# Side-chain replacements in a minibinder against an acyl-CoA thioesterase

The site on this acyl-CoA thioesterase from an Acidimicrobiia bacterium poses a mixed chemical problem. An exposed β-strand offers backbone hydrogen-bonding groups, while its side chains include both hydrophobic residues that favor burial and polar or acidic ones that need water or a partner. A short helix and loops border the strand.

Target sequence: MTNTAPPDPHRTEIKVRFYELDPYDHLNHTIYVAYFETARIEFLESVGFGLGRLNEMGFRIVVSQIEVDFMAPVIHGDRVVVETAVVENRRASSRWHQRMYRDGEMVAELRLRAAITDVAGKPARFPEELRIALES

Starting 64-residue minibinder: MSDEEFLRLFLEYQREFNAALDEAAREAEKYPGEAVRINVRARIEDGEVPVTVPIKVERPRRRR

The two are predicted to dock like this:
């Protein structure tokens, strides 16, 4: 029985716009990544740690590894939903799992490792309150 | 650091990272009809963020 805790991942809805498409009339693969990033930023805001607050605390969140599966194309006019969950939370890094859906069909999936640095780019430990917030 | 400086640095890192992903994604388009996996890794050194991209186009395990 592998029933992860009742999954209630953070959900971010994004409407695909013309300027976000590549010249080939489909969502550029880098835009999938940007949508995943938007969803992570919104998750952080929802738990009280938006980019403005992190900047005030002297921290930057950086991605040190990313794996993305692209399964189906998305075109202008589509509406996608990104589900975001933190699946591992350590003192100096966290692992995130995100899934992107269009009308219930998964079109991309992302796993990444995030770390935190000070403003000079030196690795730092996550503040305890951020670590706790990431587990929500 | 000001909010503007923070965002500028963050965006420069993200642009370079995204450019590496874009290059890998364009290579992946050579395999139409297949689910494609991209893996990109960056590391932070000396206040810069060099992006090292092992472009890796793989058939993932079967979907469903």

All structures and binding effects here are computational predictions, with no experimental measurement behind them. In the starting model, binder strand residues Val36, Ile38, Val40 and Ala42 pair with the backbone of target Phe70, Val68, Ile66 and Ser64, respectively. The binder's helix lies alongside, against target His29, Thr30, Val33, Val63 and Ile66. Each mutant is made from and compared with the reference, the best design so far, which is initially the starting sequence.

## Y13R

With Y13R in place, predicted binding is about the same as for the reference. Tyr13, in the binder's helix, only grazes target Val62, Val63 and Ser64, and arginine makes no lasting contact. The ring appears to contribute little, and the reference stays.

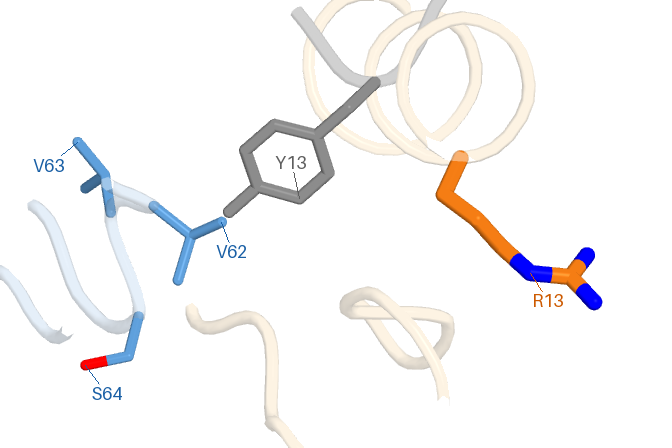
Y13R beside target Val62, Val63 and Ser64, with the old side chain gray, the new one orange and target residues blue. The close-ups each come from a single predicted structure, whose polar contacts are dashed; the text follows the consensus of the predictions, so the two can differ.

## L9D

The L9D mutant has a computed affinity similar to that of the reference and is not adopted. Neither leucine nor aspartate at this helix position holds a contact with the target. Elsewhere, binder Glu29 gains a hydrogen bond to the backbone of target His29, without evident benefit.

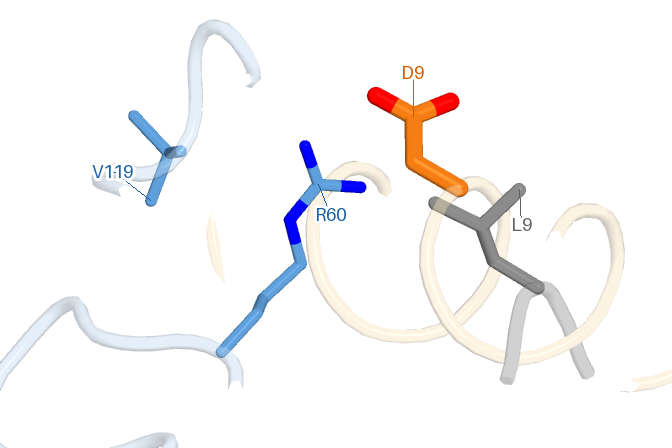
L9D with target Arg60 and Val119.

## V40F

The V40F mutant is a weaker predicted binder than the reference. Binder Val40 pairs with the backbone of target Ile66, whereas the mutant cannot be placed reliably on the target. Valine's small, β-branched side chain suits a strand, and a phenyl ring may be too large here.

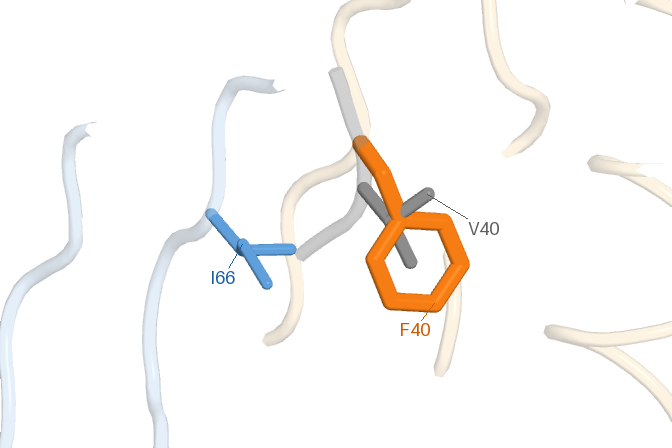
V40F with target Ile66.

## F17M and L21Y

Together, F17M and L21Y weaken predicted binding. In the reference helix, Phe17 rests against target Val63 and Ile66, and Leu21 against Val33 and Ile66. The mutant's binding mode is uncertain. Losing a rigid ring at 17 or adding a bulky, hydroxyl-bearing one at 21 could disturb this hydrophobic patch, but the effects cannot be separated.

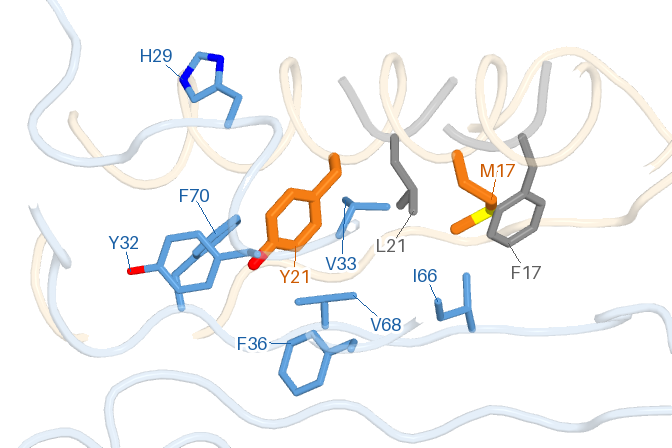
F17M and L21Y among target residues including Val33, Ile66, Val68 and Phe70.

## L9F

With L9F in place, modelled binding roughly matches the reference, which is retained. Binder Leu9 has no stable target contact, and the mutant's placement is too uncertain to show whether phenylalanine finds one. As with aspartate, the position seems to matter little.

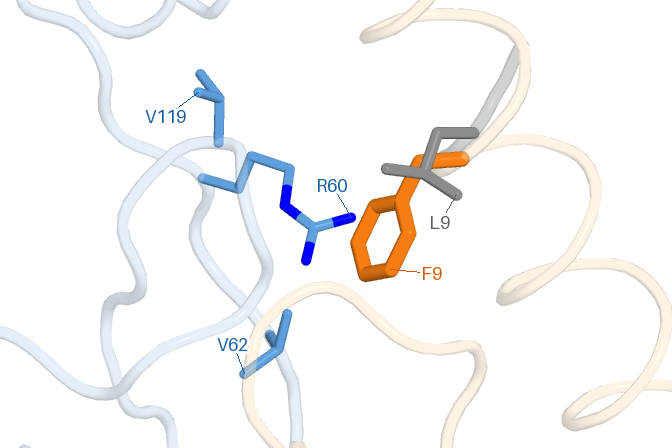
L9F, superimposed on the reference pose, with target Arg60, Val62 and Val119.

## M1F

Predicted affinity for the M1F mutant is close to that of the reference. The binder's N-terminal methionine does not engage the target consistently, and the mutant yields no dependable model of the complex. An aromatic residue here brings no apparent gain and is not kept.

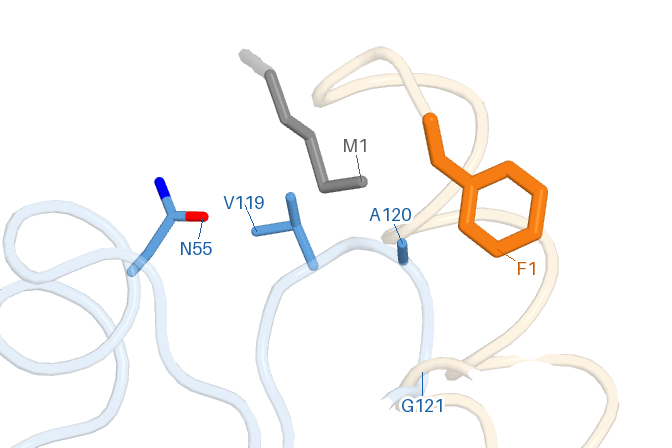
M1F, overlaid on the reference pose, with target Asn55, Val119, Ala120 and Gly121.

## Y13G

The Y13G mutant is about equal to the reference in computed binding. Glycine gives up the tyrosine's marginal contact with target Val62, Val63 and Ser64, and the binder shifts position. Like arginine, it suggests that the ring is dispensable, but the reference is unchanged.

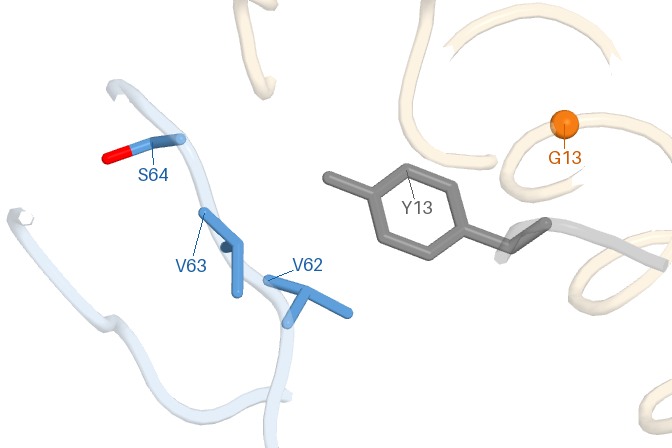
Y13G with target Val62, Val63 and Ser64.

## I38L

I38L weakens binding in the prediction. Binder Ile38 hydrogen-bonds to the backbone of target Val68 and leans against Phe70, while the mutant has no well-defined placement. Leucine is equally large and similarly hydrophobic, so shape or the strand preference of a β-branched residue probably matters.

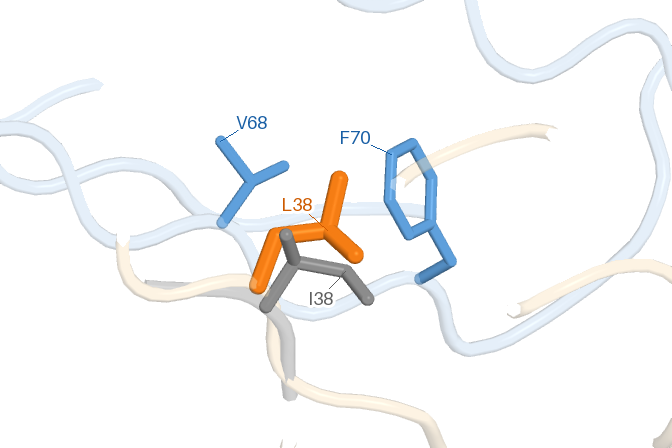
I38L with target Val68 and Phe70.

## Y13L and R37D

With Y13L and R37D in place, predicted binding is weaker than for the reference. Binder Arg37 forms salt bridges with target Glu67 and Asp69, and aspartate would face them with a like charge, although the mutant's contacts are unresolved. Because position 13 tolerates other replacements, R37D is the likelier cause, but it is not isolated.

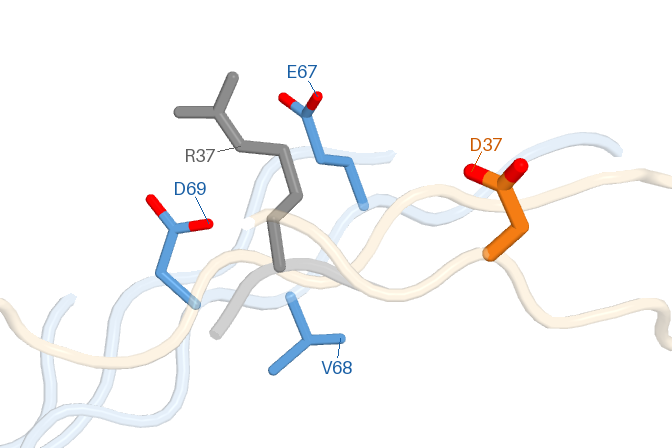
R37D, superimposed on the reference pose, with target Glu67, Val68 and Asp69.

## V36N

The V36N mutant has lower computed affinity than the reference. Binder Val36 pairs with the backbone of target Phe70, and with asparagine the complex is no longer modelled reliably. Asparagine is polar and a poorer strand former, which may loosen this end of the pairing.

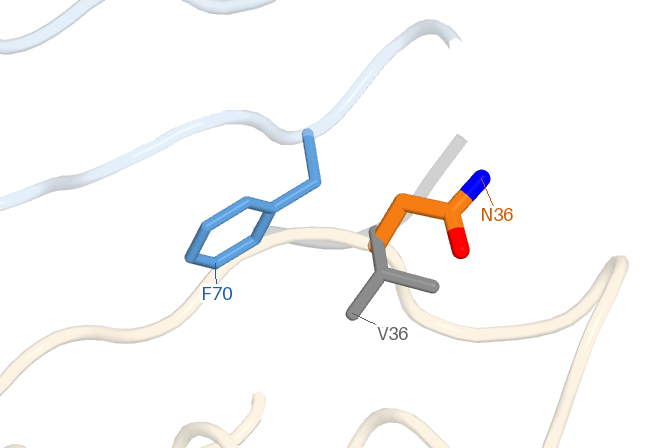
V36N with target Phe70.

## R37N

The R37N mutant is predicted to bind more weakly than the reference. Its position on the target is uncertain, but a short, neutral amide cannot reproduce arginine's salt bridges to target Glu67 and Asp69. This single replacement supports a role for Arg37, probably through charge and reach.

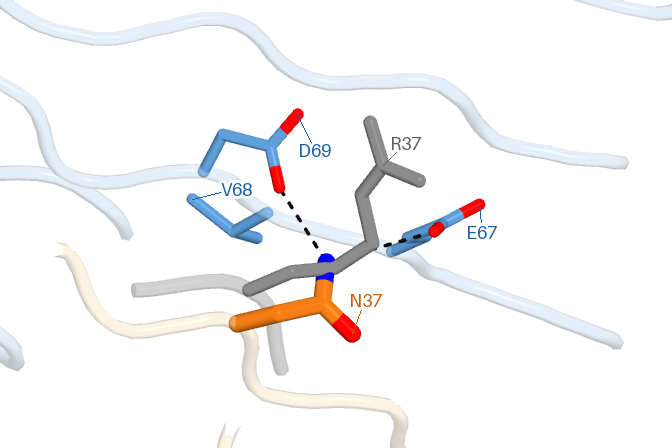
R37N with target Glu67, Val68 and Asp69.

## V53G

V53G improves predicted binding, and the mutant becomes the reference. Neither valine nor glycine at this binder loop position has a persistent target contact. Elsewhere, binder Ala28 now meets target Phe70, and binder Glu29 hydrogen-bonds to the backbone of target His29. That bond also appears with L9D, without a gain, so it is unlikely to be the whole explanation. A more flexible loop may let the helix settle differently.

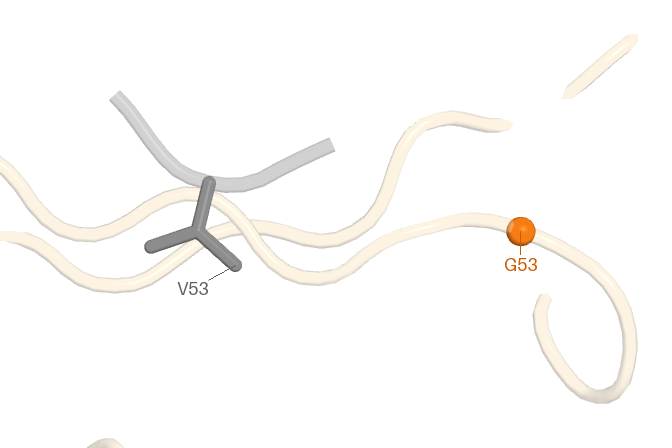
V53G, with the previous binder overlaid on the new pose and no target residue near enough to draw.

## P50S

With P50S in place, modelled binding is far weaker than for the reference. Pro50 lies in a binder loop without stable target contacts, and the mutant cannot be positioned with confidence. Contacts do not explain the loss; proline's constrained backbone may help maintain the binder's shape.

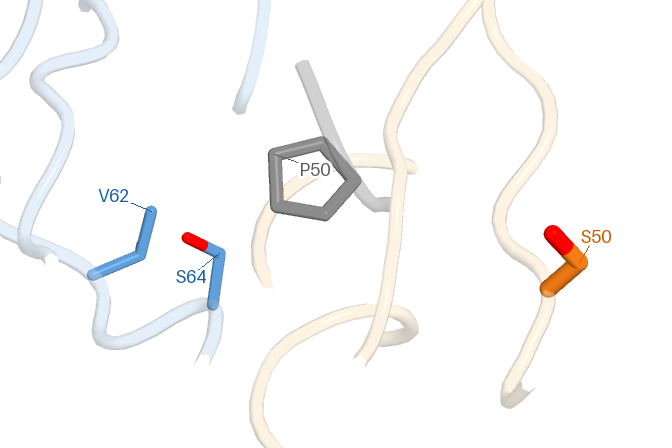
P50S, superimposed on the reference pose, with target Val62 and Ser64.

## F6Y and R61I

The mutant carrying F6Y and R61I has higher predicted affinity than the reference and replaces it. In the binder's helix, Tyr6 lies against target Gly121 and Lys122, as phenylalanine does, while adding a hydroxyl. Position 61, in the binder's tail, has no steady target contact with either side chain. The contacts do not account for the gain, and neither replacement can be credited alone.

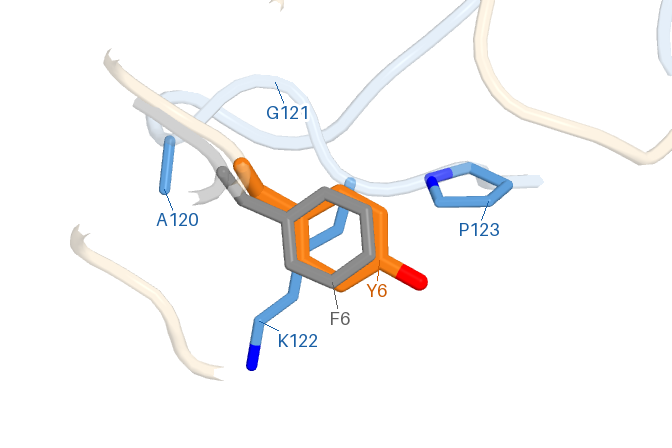
F6Y with target Ala120, Gly121, Lys122 and Pro123.

## E48R

The E48R mutant is a far weaker binder than the reference in the prediction. Glu48, in a binder loop, just brushes target Pro123, and arginine keeps no contact. The binder moves, separating its Ala28 from target Phe70 and its Ile44 from target Ser64. The charge reversal may act indirectly, by altering the loop or the binder's orientation.

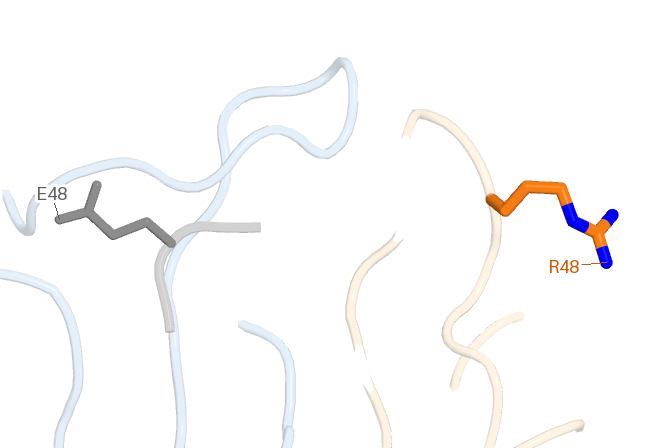
E48R, with the previous binder overlaid on the new pose and no target residue within drawing range.

## A42Y

A42Y weakens computed binding. Tyrosine at this binder strand position preserves alanine's backbone hydrogen bond with target Ser64, so the contacts offer no direct explanation. The much larger side chain may be awkward to accommodate at this end of the strand.

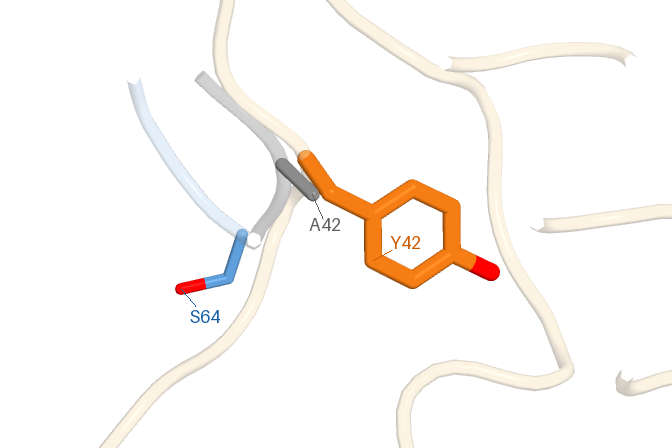
A42Y with target Ser64.

## D3L and R37Y

With D3L and R37Y in place, predicted binding falls far below that of the reference. Binder Asp3, in the helix, forms a salt bridge with target Lys122, and Arg37 bridges to target Glu67 and Asp69, despite lying near target Arg111. The mutant has no reliable pose, and its uncharged side chains cannot form these ion pairs. The result agrees with R37N, but the share due to D3L is unknown.

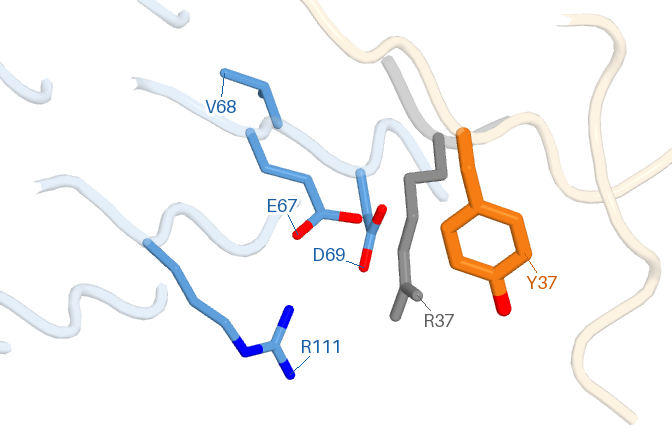
R37Y with target Glu67, Val68, Asp69 and Arg111.

## L21F

Computed affinity for the L21F mutant is far lower than for the reference. Phenylalanine keeps leucine's contacts with target Val33 and Ile66 and also reaches Val68. However, binder Phe10, Ala25 and Ala28 lose contact with target Arg60, Thr30 and Phe70, respectively. The ring may wedge the helix away from the surface, which would also fit the earlier mutant containing L21Y.

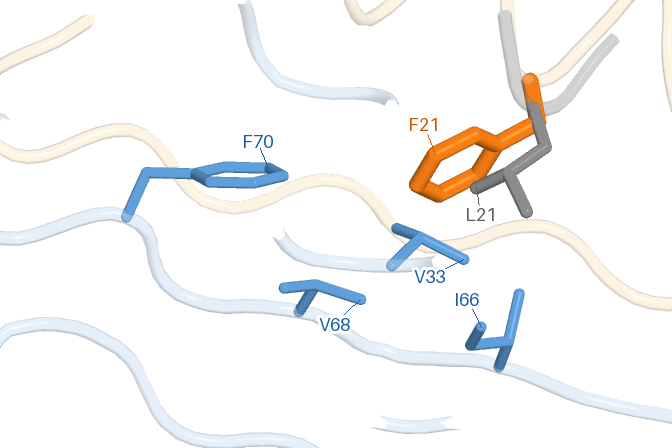
L21F with target Val33, Ile66, Val68 and Phe70.

## N39L

The N39L mutant is a far stronger predicted binder and becomes the reference. In the binder's strand, Asn39 hydrogen-bonds to target Gln65 and touches Glu67, whereas leucine gives up the bond and lies against both side chains. Covering their methylene groups may be worth more than an exposed hydrogen bond, and leucine also suits a strand better.

Elsewhere, binder Ile61 reaches target Asp69, and binder Arg37 no longer sits close to the like charge of target Arg111. Binder Phe10 and Ile44 lose their contacts with target Arg60 and Ser64, respectively.

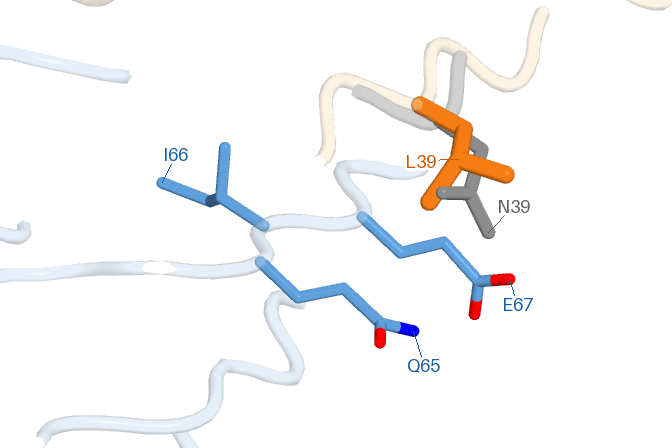
N39L with target Gln65, Ile66 and Glu67.

## The final design

The best design overall carries F6Y, N39L, V53G and R61I. It is predicted to bind far better than the starting sequence, and its interface is modelled with confidence.

Final sequence: MSDEEYLRLFLEYQREFNAALDEAAREAEKYPGEAVRILVRARIEDGEVPVTGPIKVERPIRRR

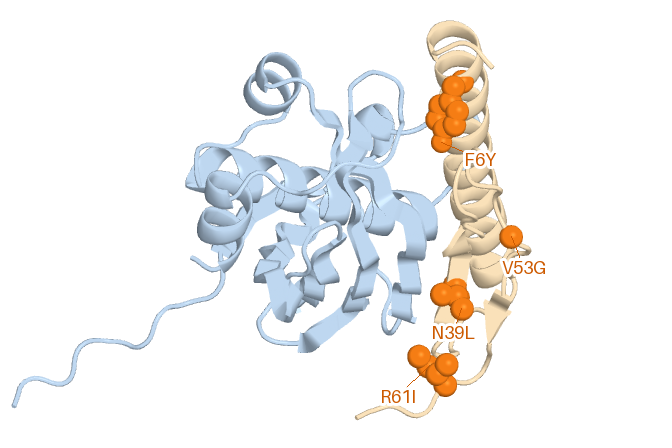
The final complex, with the target pale blue, the binder pale orange and side chains that differ from the start as orange spheres.

## What this target wants from a binder

The predictions favor a strand paired with the target backbone from Ser64 to Phe70, with β-branched hydrophobic residues at binder positions 36, 38 and 40 and a small residue at 42. They favor arginine at 37, opposite target Glu67 and Asp69, and leucine over asparagine at 39, across target Gln65 and Glu67.

On the binder's helix, the favored model has Phe17 and Leu21 covering target Val33, Val63 and Ile66, with Ala25, Ala28 and Glu29 around target His29. Asp3, Tyr6, Leu7 and Phe10 engage the target loop from Ala120 to Lys122, though their individual contributions are not established. Binder positions 1, 9 and 13 appear tolerant of the replacements tried.

The predictions disfavor aromatic rings at binder positions 21, 40 and 42, leucine at 38, asparagine at 36 and loss of the positive charge at 37. Binder loop residues with little target contact also count: the models favor glycine at 53, keeping Pro50 and avoiding arginine at 48.